# Designing a minibinder for an MqsR family toxin

The target is a type II toxin-antitoxin system MqsR family toxin from Gammaproteobacteria.

Target sequence: MVNPDSSVEQTRDVPAYALERICELARNGKVIYGGRRVELDIQENFQMSQEEVCQCIASLDPSHFRHSKLYPGRPKWMDVYCRAWAVDGQTHDLYIKLMLGQNVMTVTLCSFHWQR

Starting binder sequence: QYTMYDALKEILSADMDSDLYQIWKAADKIPAEETLRRFDELIKKYGVDDEKVRQGREIVENYVAAQQD

Here is the predicted structure of the unmutated complex.
């Protein structure tokens, strides 16, 4: 589905994707970083391996869910989760945005960085 | 490192002599948008009912969408 006529991103309070499936795929290492920005954010802010990122995602629960977003001109909803995360003894909010296909055996990671 | 290429390989490599295999073989050498267009061509040729075509296309589609974010 494409939303070319919307001038404003859409938000809803219901996840587009089943969290249980996201977590299962993450436990099996099936997380694709969705671009160079995501890779750099992970390296620069967290120094985490892909396995560690997968473990972080696999431990998400429903209380971490914030909303789902659909950006103008984009075909798919993206689910947003936020959770507390500790680096160097400091705990801050981690922003995670991801997609899961209905027919796909992978999670696509769209954002993984500190909450603004 | 688990990439879009690795995911496509897992879905498509069992069909070594097909159009799907050729898309996979090219996928790490061309832009992801071109890979997506090639999947669209397969859908026109064979229809949307092929499970591997649907799964492969969706992997690439999600990757392209994530990069535009």

Every structure and binding outcome here is computed, and none has been measured.

## The binder's last helix and tail

Problem 1. In what direction, if any, does D69M move predicted binding relative to the parent sequence, the best design so far?

Solution. It stays put. At the binder's C-terminus, Asp69 forms a salt bridge with target Lys97, whereas methionine rests against target Tyr71, Met78 and Lys97. Nonpolar contact may offset the lost charge pair.

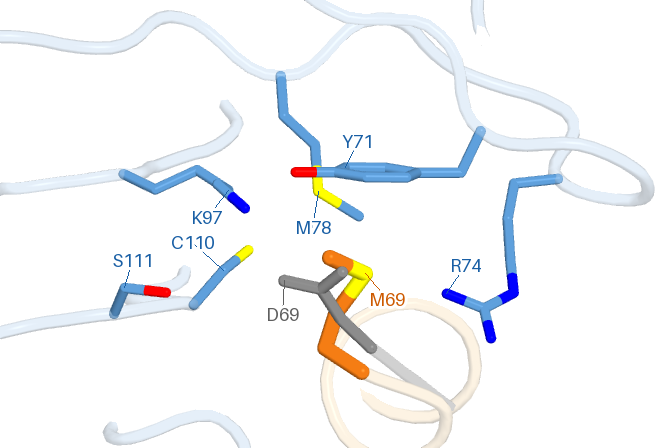
D69M near Tyr71, Met78 and Lys97, with the old side chain gray, the new one orange and target residues blue. These views use one predicted model apiece and draw its polar contacts as dashes; the discussion ignores those that don't recur across predictions.

Problem 2. Is predicted binding preserved, improved or reduced following E58K?

Solution. Preserved. Binder Glu58, in helix 4, pairs with target Lys76 and hydrogen-bonds to the backbone of target Gln102, Asn103 and Val104. Lysine keeps only the Gln102 bond and contact with Val104. Fresh contacts elsewhere, with target Tyr33, Met105 and Thr106, may compensate.

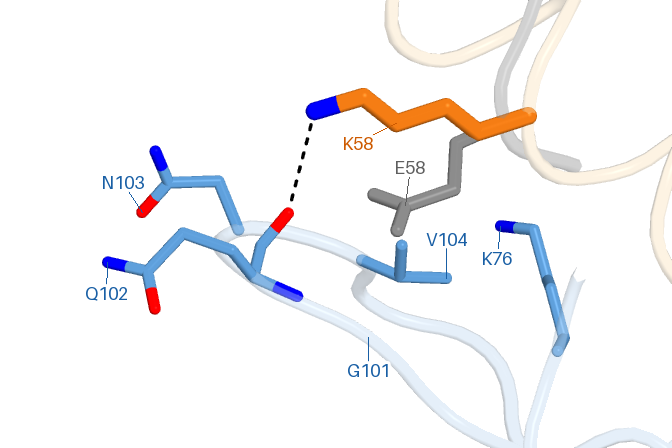
E58K with target Lys76 and Gly101 through Val104.

Problem 3. Is the D69K variant a stronger or weaker predicted binder than the parent sequence?

Solution. Neither; they are about on par. Lysine gives up the salt bridge and only grazes target Arg74 and Lys97, suggesting that this end of the binder needs no negative charge.

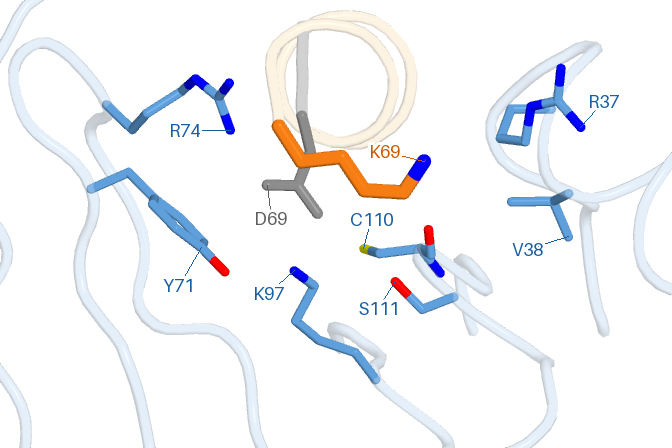
D69K with target Arg74 and Lys97.

Problem 4. Would one expect the D69Q variant to bind less well than the parent sequence?

Solution. No, comparable binding is expected. Glutamine trades the salt bridge for hydrogen bonds to target Lys97 and the Cys110 backbone, while binder Gln55 and Glu58 lose some backbone bonds to the target.

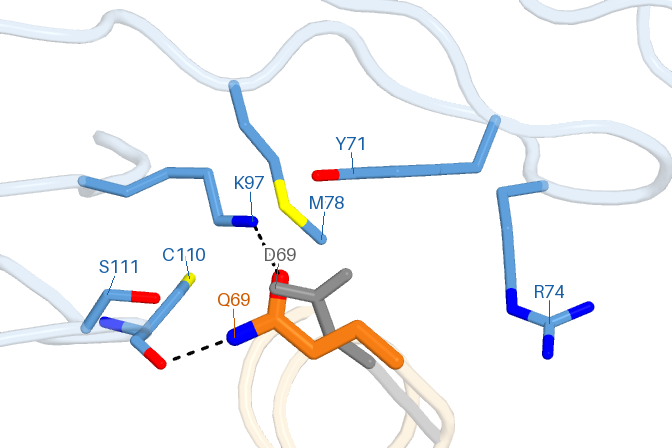
D69Q with target Lys97 and Cys110.

Problem 5. Which way, if at all, does D69G shift predicted binding?

Solution. Neither way. Glycine scarcely reaches target Arg74 and Lys97, so the binder's terminal side chain appears dispensable.

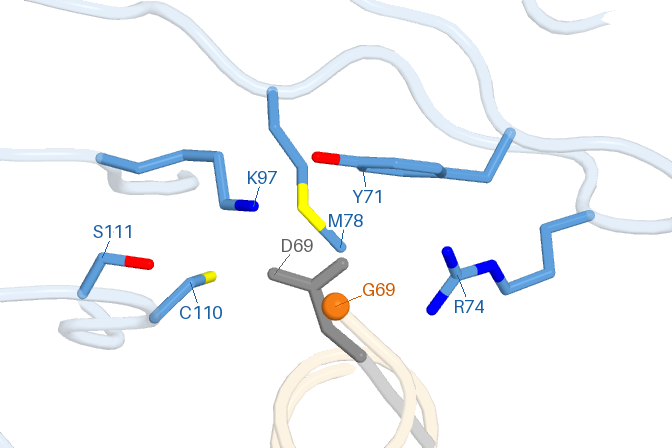
D69G with target Arg74 and Lys97.

Problem 6. Does Q67N preserve, improve or reduce modelled binding?

Solution. It preserves it. Binder Gln67, in helix 4, only brushes target Gly34 and Gly35. The shorter asparagine hydrogen-bonds to the Gly34 backbone, but a bond at the rim may be worth little more than one to water. The starting design remains the parent sequence.

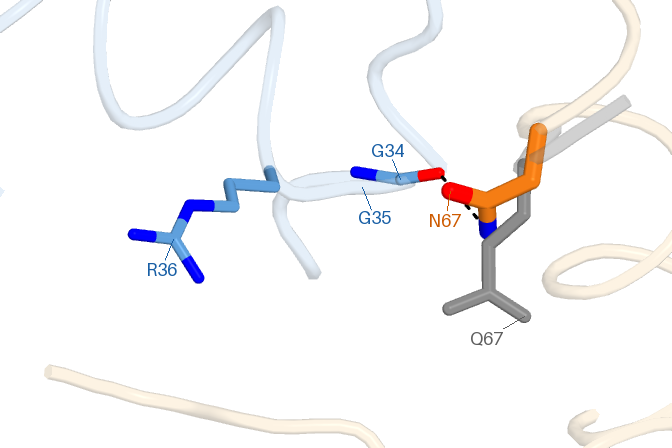
Q67N with target Gly34, Gly35 and Arg36.

## The binder's helices, in and around the interface

Problem 7. Is the D6T variant predicted to be a stronger or weaker binder than the parent sequence?

Solution. It is predicted to be stronger, and the replacement is carried forward. Neither aspartate nor threonine at this helix 1 position holds a steady contact with the target. Nearby binder Tyr2 gains a backbone hydrogen bond to target Gln50, so the benefit may be indirect.

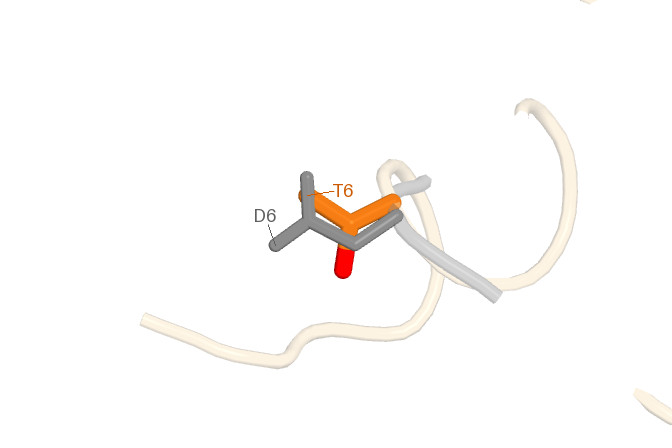
D6T, with no target residue close enough to draw.

Problem 8. Is weaker binding predicted once V53K is added?

Solution. No, better binding is predicted, and the parent sequence now carries D6T and V53K. Position 53, in helix 4, has no lasting target contact before or after, and binder Ala65 loses touch with target Met99. The contacts do not explain the gain, though lysine generally suits a helix better than valine.

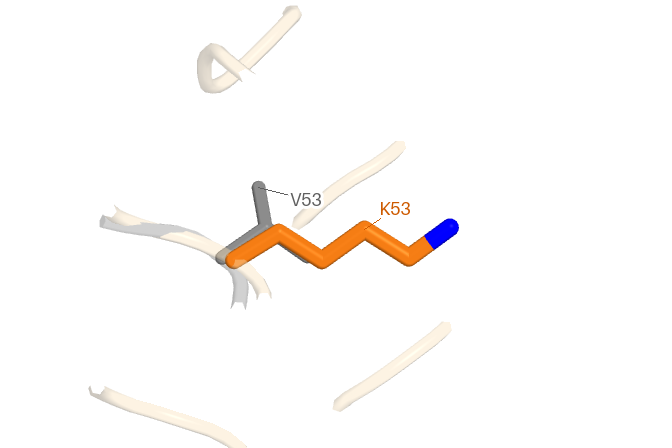
V53K, with no target residue close enough to draw.

Problem 9. In what direction, if any, does I59Y move computed binding?

Solution. It holds level. In helix 4, binder Ile59 leans on target Val104, and tyrosine also reaches Ile32 and Thr106. Binder Tyr63 loses its own contact with Ile32, so the larger ring may simply redistribute the packing.

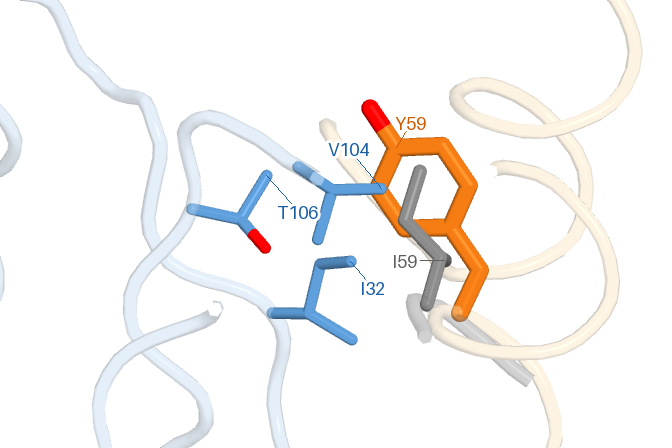
I59Y with target Ile32, Val104 and Thr106.

Problem 10. Is predicted binding preserved, improved or reduced following Y46N?

Solution. Preserved. Neither side chain at this helix 3 position engages the target steadily, which probably explains the indifference.

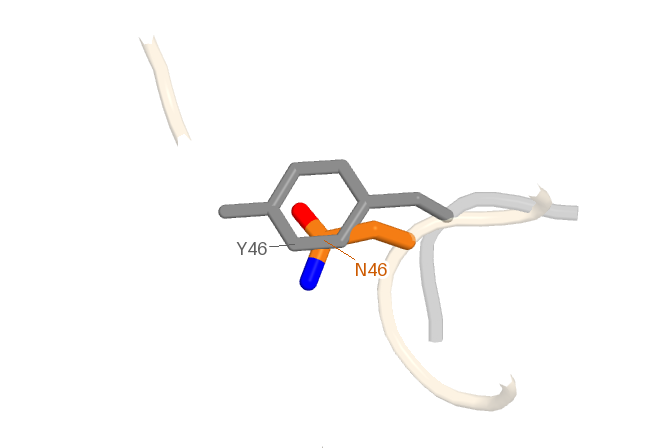
Y46N, with no target residue close enough to draw.

Problem 11. Is the D28N variant a stronger or weaker predicted binder?

Solution. It is about even with the parent sequence. Binder Asp28, in helix 2, skims target Gly35, and asparagine skims Gly35 and Arg36. Charge seems to matter little at such a marginal contact.

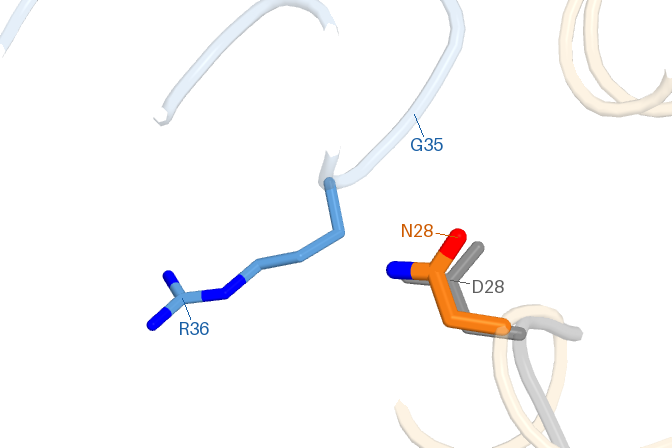
D28N with target Gly35 and Arg36.

## The patch around target Lys30

Problem 12. Would one expect the E10R variant to bind less well than the parent sequence?

Solution. Yes, weaker binding is predicted. Binder Glu10, in helix 1, forms a salt bridge with target Lys30, which arginine hardly touches. The bonds from binder Tyr2 to target Gln50 and from binder Asp69 to target Ser111 also disappear. Exchanging attraction for like charges is the likely cause.

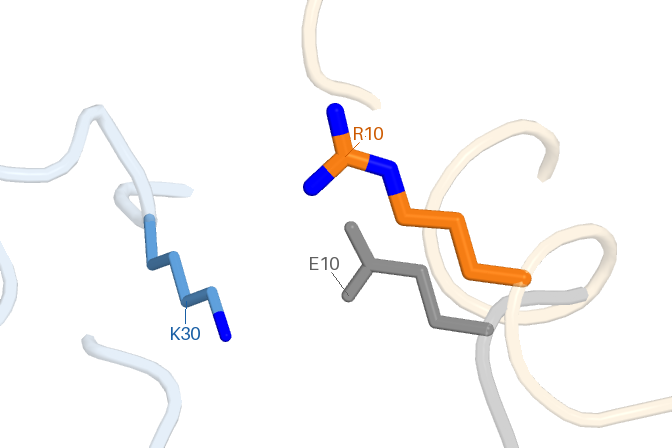
E10R with target Lys30.

Problem 13. Which way, if at all, does Y2L move predicted binding?

Solution. Downward, by a large margin. In the binder's N-terminal loop, Tyr2 lies against target Lys30, Ile32 and Thr106. Leucine retains the first two contacts and the backbone bond to target Gln50 but misses Thr106, and binder Tyr63 slips off Ile32. The broad aromatic ring probably fills this surface and supports neighboring packing in a way leucine cannot.

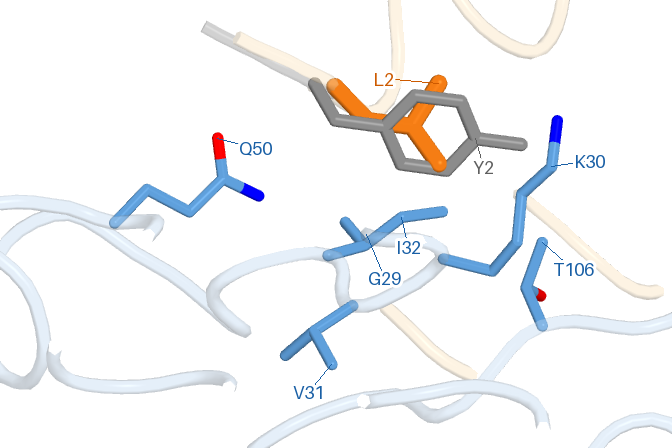
Y2L with target Lys30, Ile32, Gln50 and Thr106.

## The surface around target Lys97 and Lys76

Problem 14. Does D69F preserve, improve or reduce predicted binding?

Solution. It preserves it. Binder Asp69 here has both its salt bridge to target Lys97 and a hydrogen bond to Ser111. Phenylalanine exchanges these for contact with target Tyr71, Arg74 and Met78, with no evident net gain.

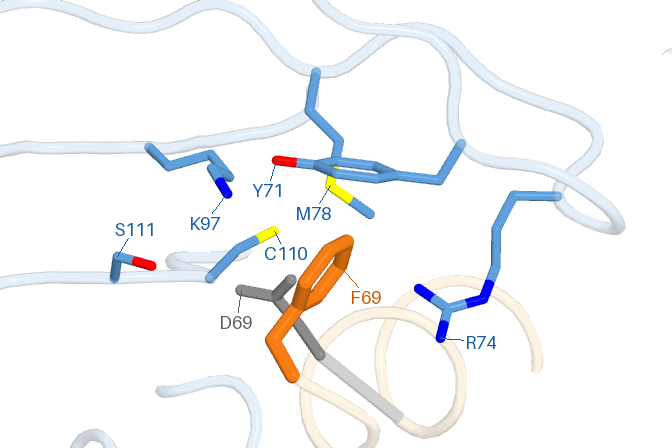
D69F with target Tyr71, Arg74, Met78 and Lys97.

Problem 15. Is the D69V variant a stronger or weaker predicted binder than the parent sequence?

Solution. Neither. Valine drops the same polar bonds and settles against target Tyr71 and Met78. Charged, polar and nonpolar residues all fare alike here, suggesting that the terminus contributes little.

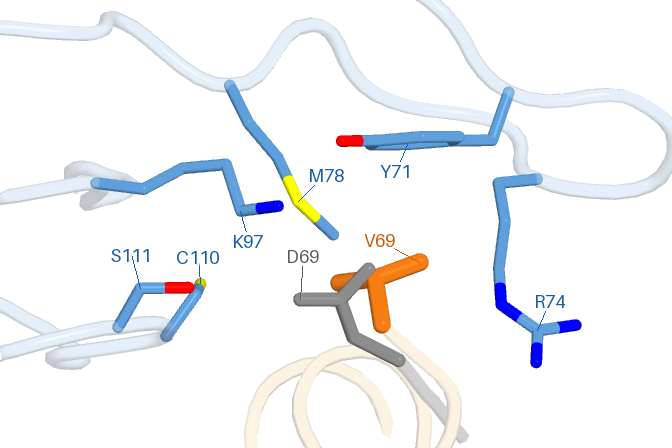
D69V with target Tyr71, Met78 and Lys97.

Problem 16. Would one expect poorer binding after N62D?

Solution. No, better binding is expected, and the replacement joins the parent sequence. Binder Asn62, in helix 4, hydrogen-bonds to target Lys76 and sits against Met99 and Thr108. Aspartate keeps that packing and turns the bond into a salt bridge, while binder Gln55 gains a bond to the target's Asn103 backbone. Adding a complementary charge with almost no change in shape plausibly accounts for the gain.

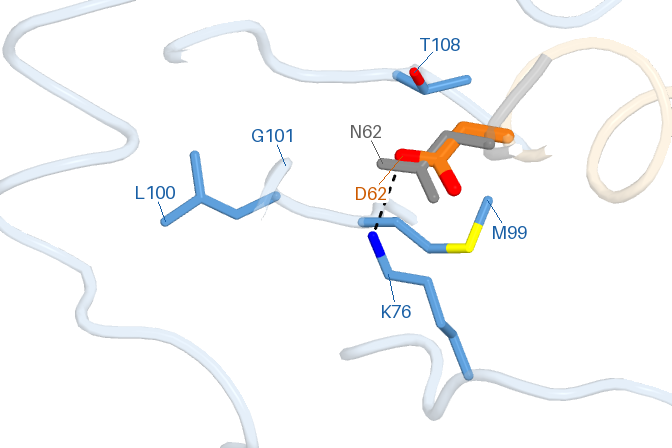
N62D with target Lys76, Met99 and Thr108.

Problem 17. In what direction, if any, does E58L move predicted binding?

Solution. Downward. Leucine merely rests on target Gln102, giving up the Lys76 salt bridge and all of binder Glu58's bonds to the target backbone. Binder Gln55 and Gln68 also lose contacts with target Asn103 and Arg74, respectively. Since lysine is tolerated in trial 2, hydrogen bonding may matter more than negative charge, although that trial uses a different parent sequence.

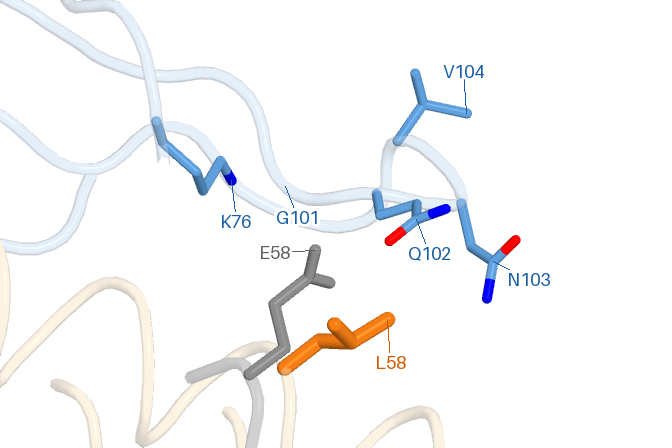
E58L with target Lys76 and Gly101 through Val104.

## What this target asks of a binder

The best design carries D6T, V53K and N62D, and is predicted to bind far better than the starting design, with a confidently modelled interface.

Final binder sequence: QYTMYTALKEILSADMDSDLYQIWKAADKIPAEETLRRFDELIKKYGVDDEKKRQGREIVEDYVAAQQD

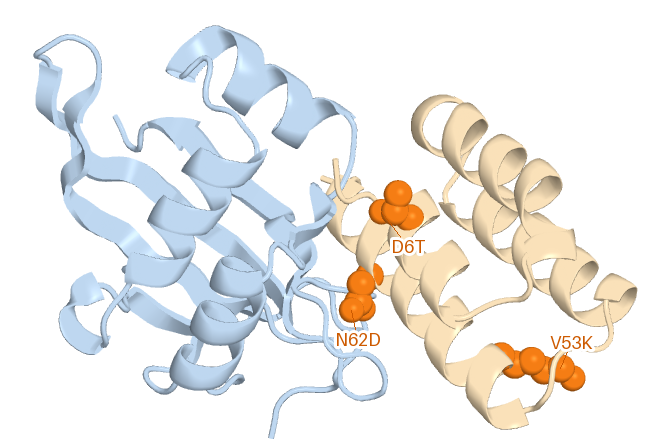
The final complex, with the target pale blue, the binder pale orange and side chains that differ from the start as orange spheres.

At the binder's N-terminal end, the predictions favor tyrosine at position 2, spanning target Lys30, Ile32 and Thr106, and glutamate at position 10, paired with Lys30. In helix 4, they favor aspartate at position 62, facing target Lys76, and a hydrogen-bonding side chain such as glutamate at position 58, reaching the target backbone from Gln102 to Val104. Binder Gln55, Tyr63, Ala65, Ala66 and Gln68 also line the interface, but no trial varies them.

Away from direct contact, the predictions prefer Thr6 and Lys53 in the binder, for uncertain reasons. Position 69 accepts every side chain tried, and the replacements at 28, 46, 59 and 67 change little, so added contacts alone do not ensure better predicted binding. The choices to avoid are leucine in place of the ring at position 2, arginine opposite target Lys30, and a nonpolar side chain such as leucine at position 58.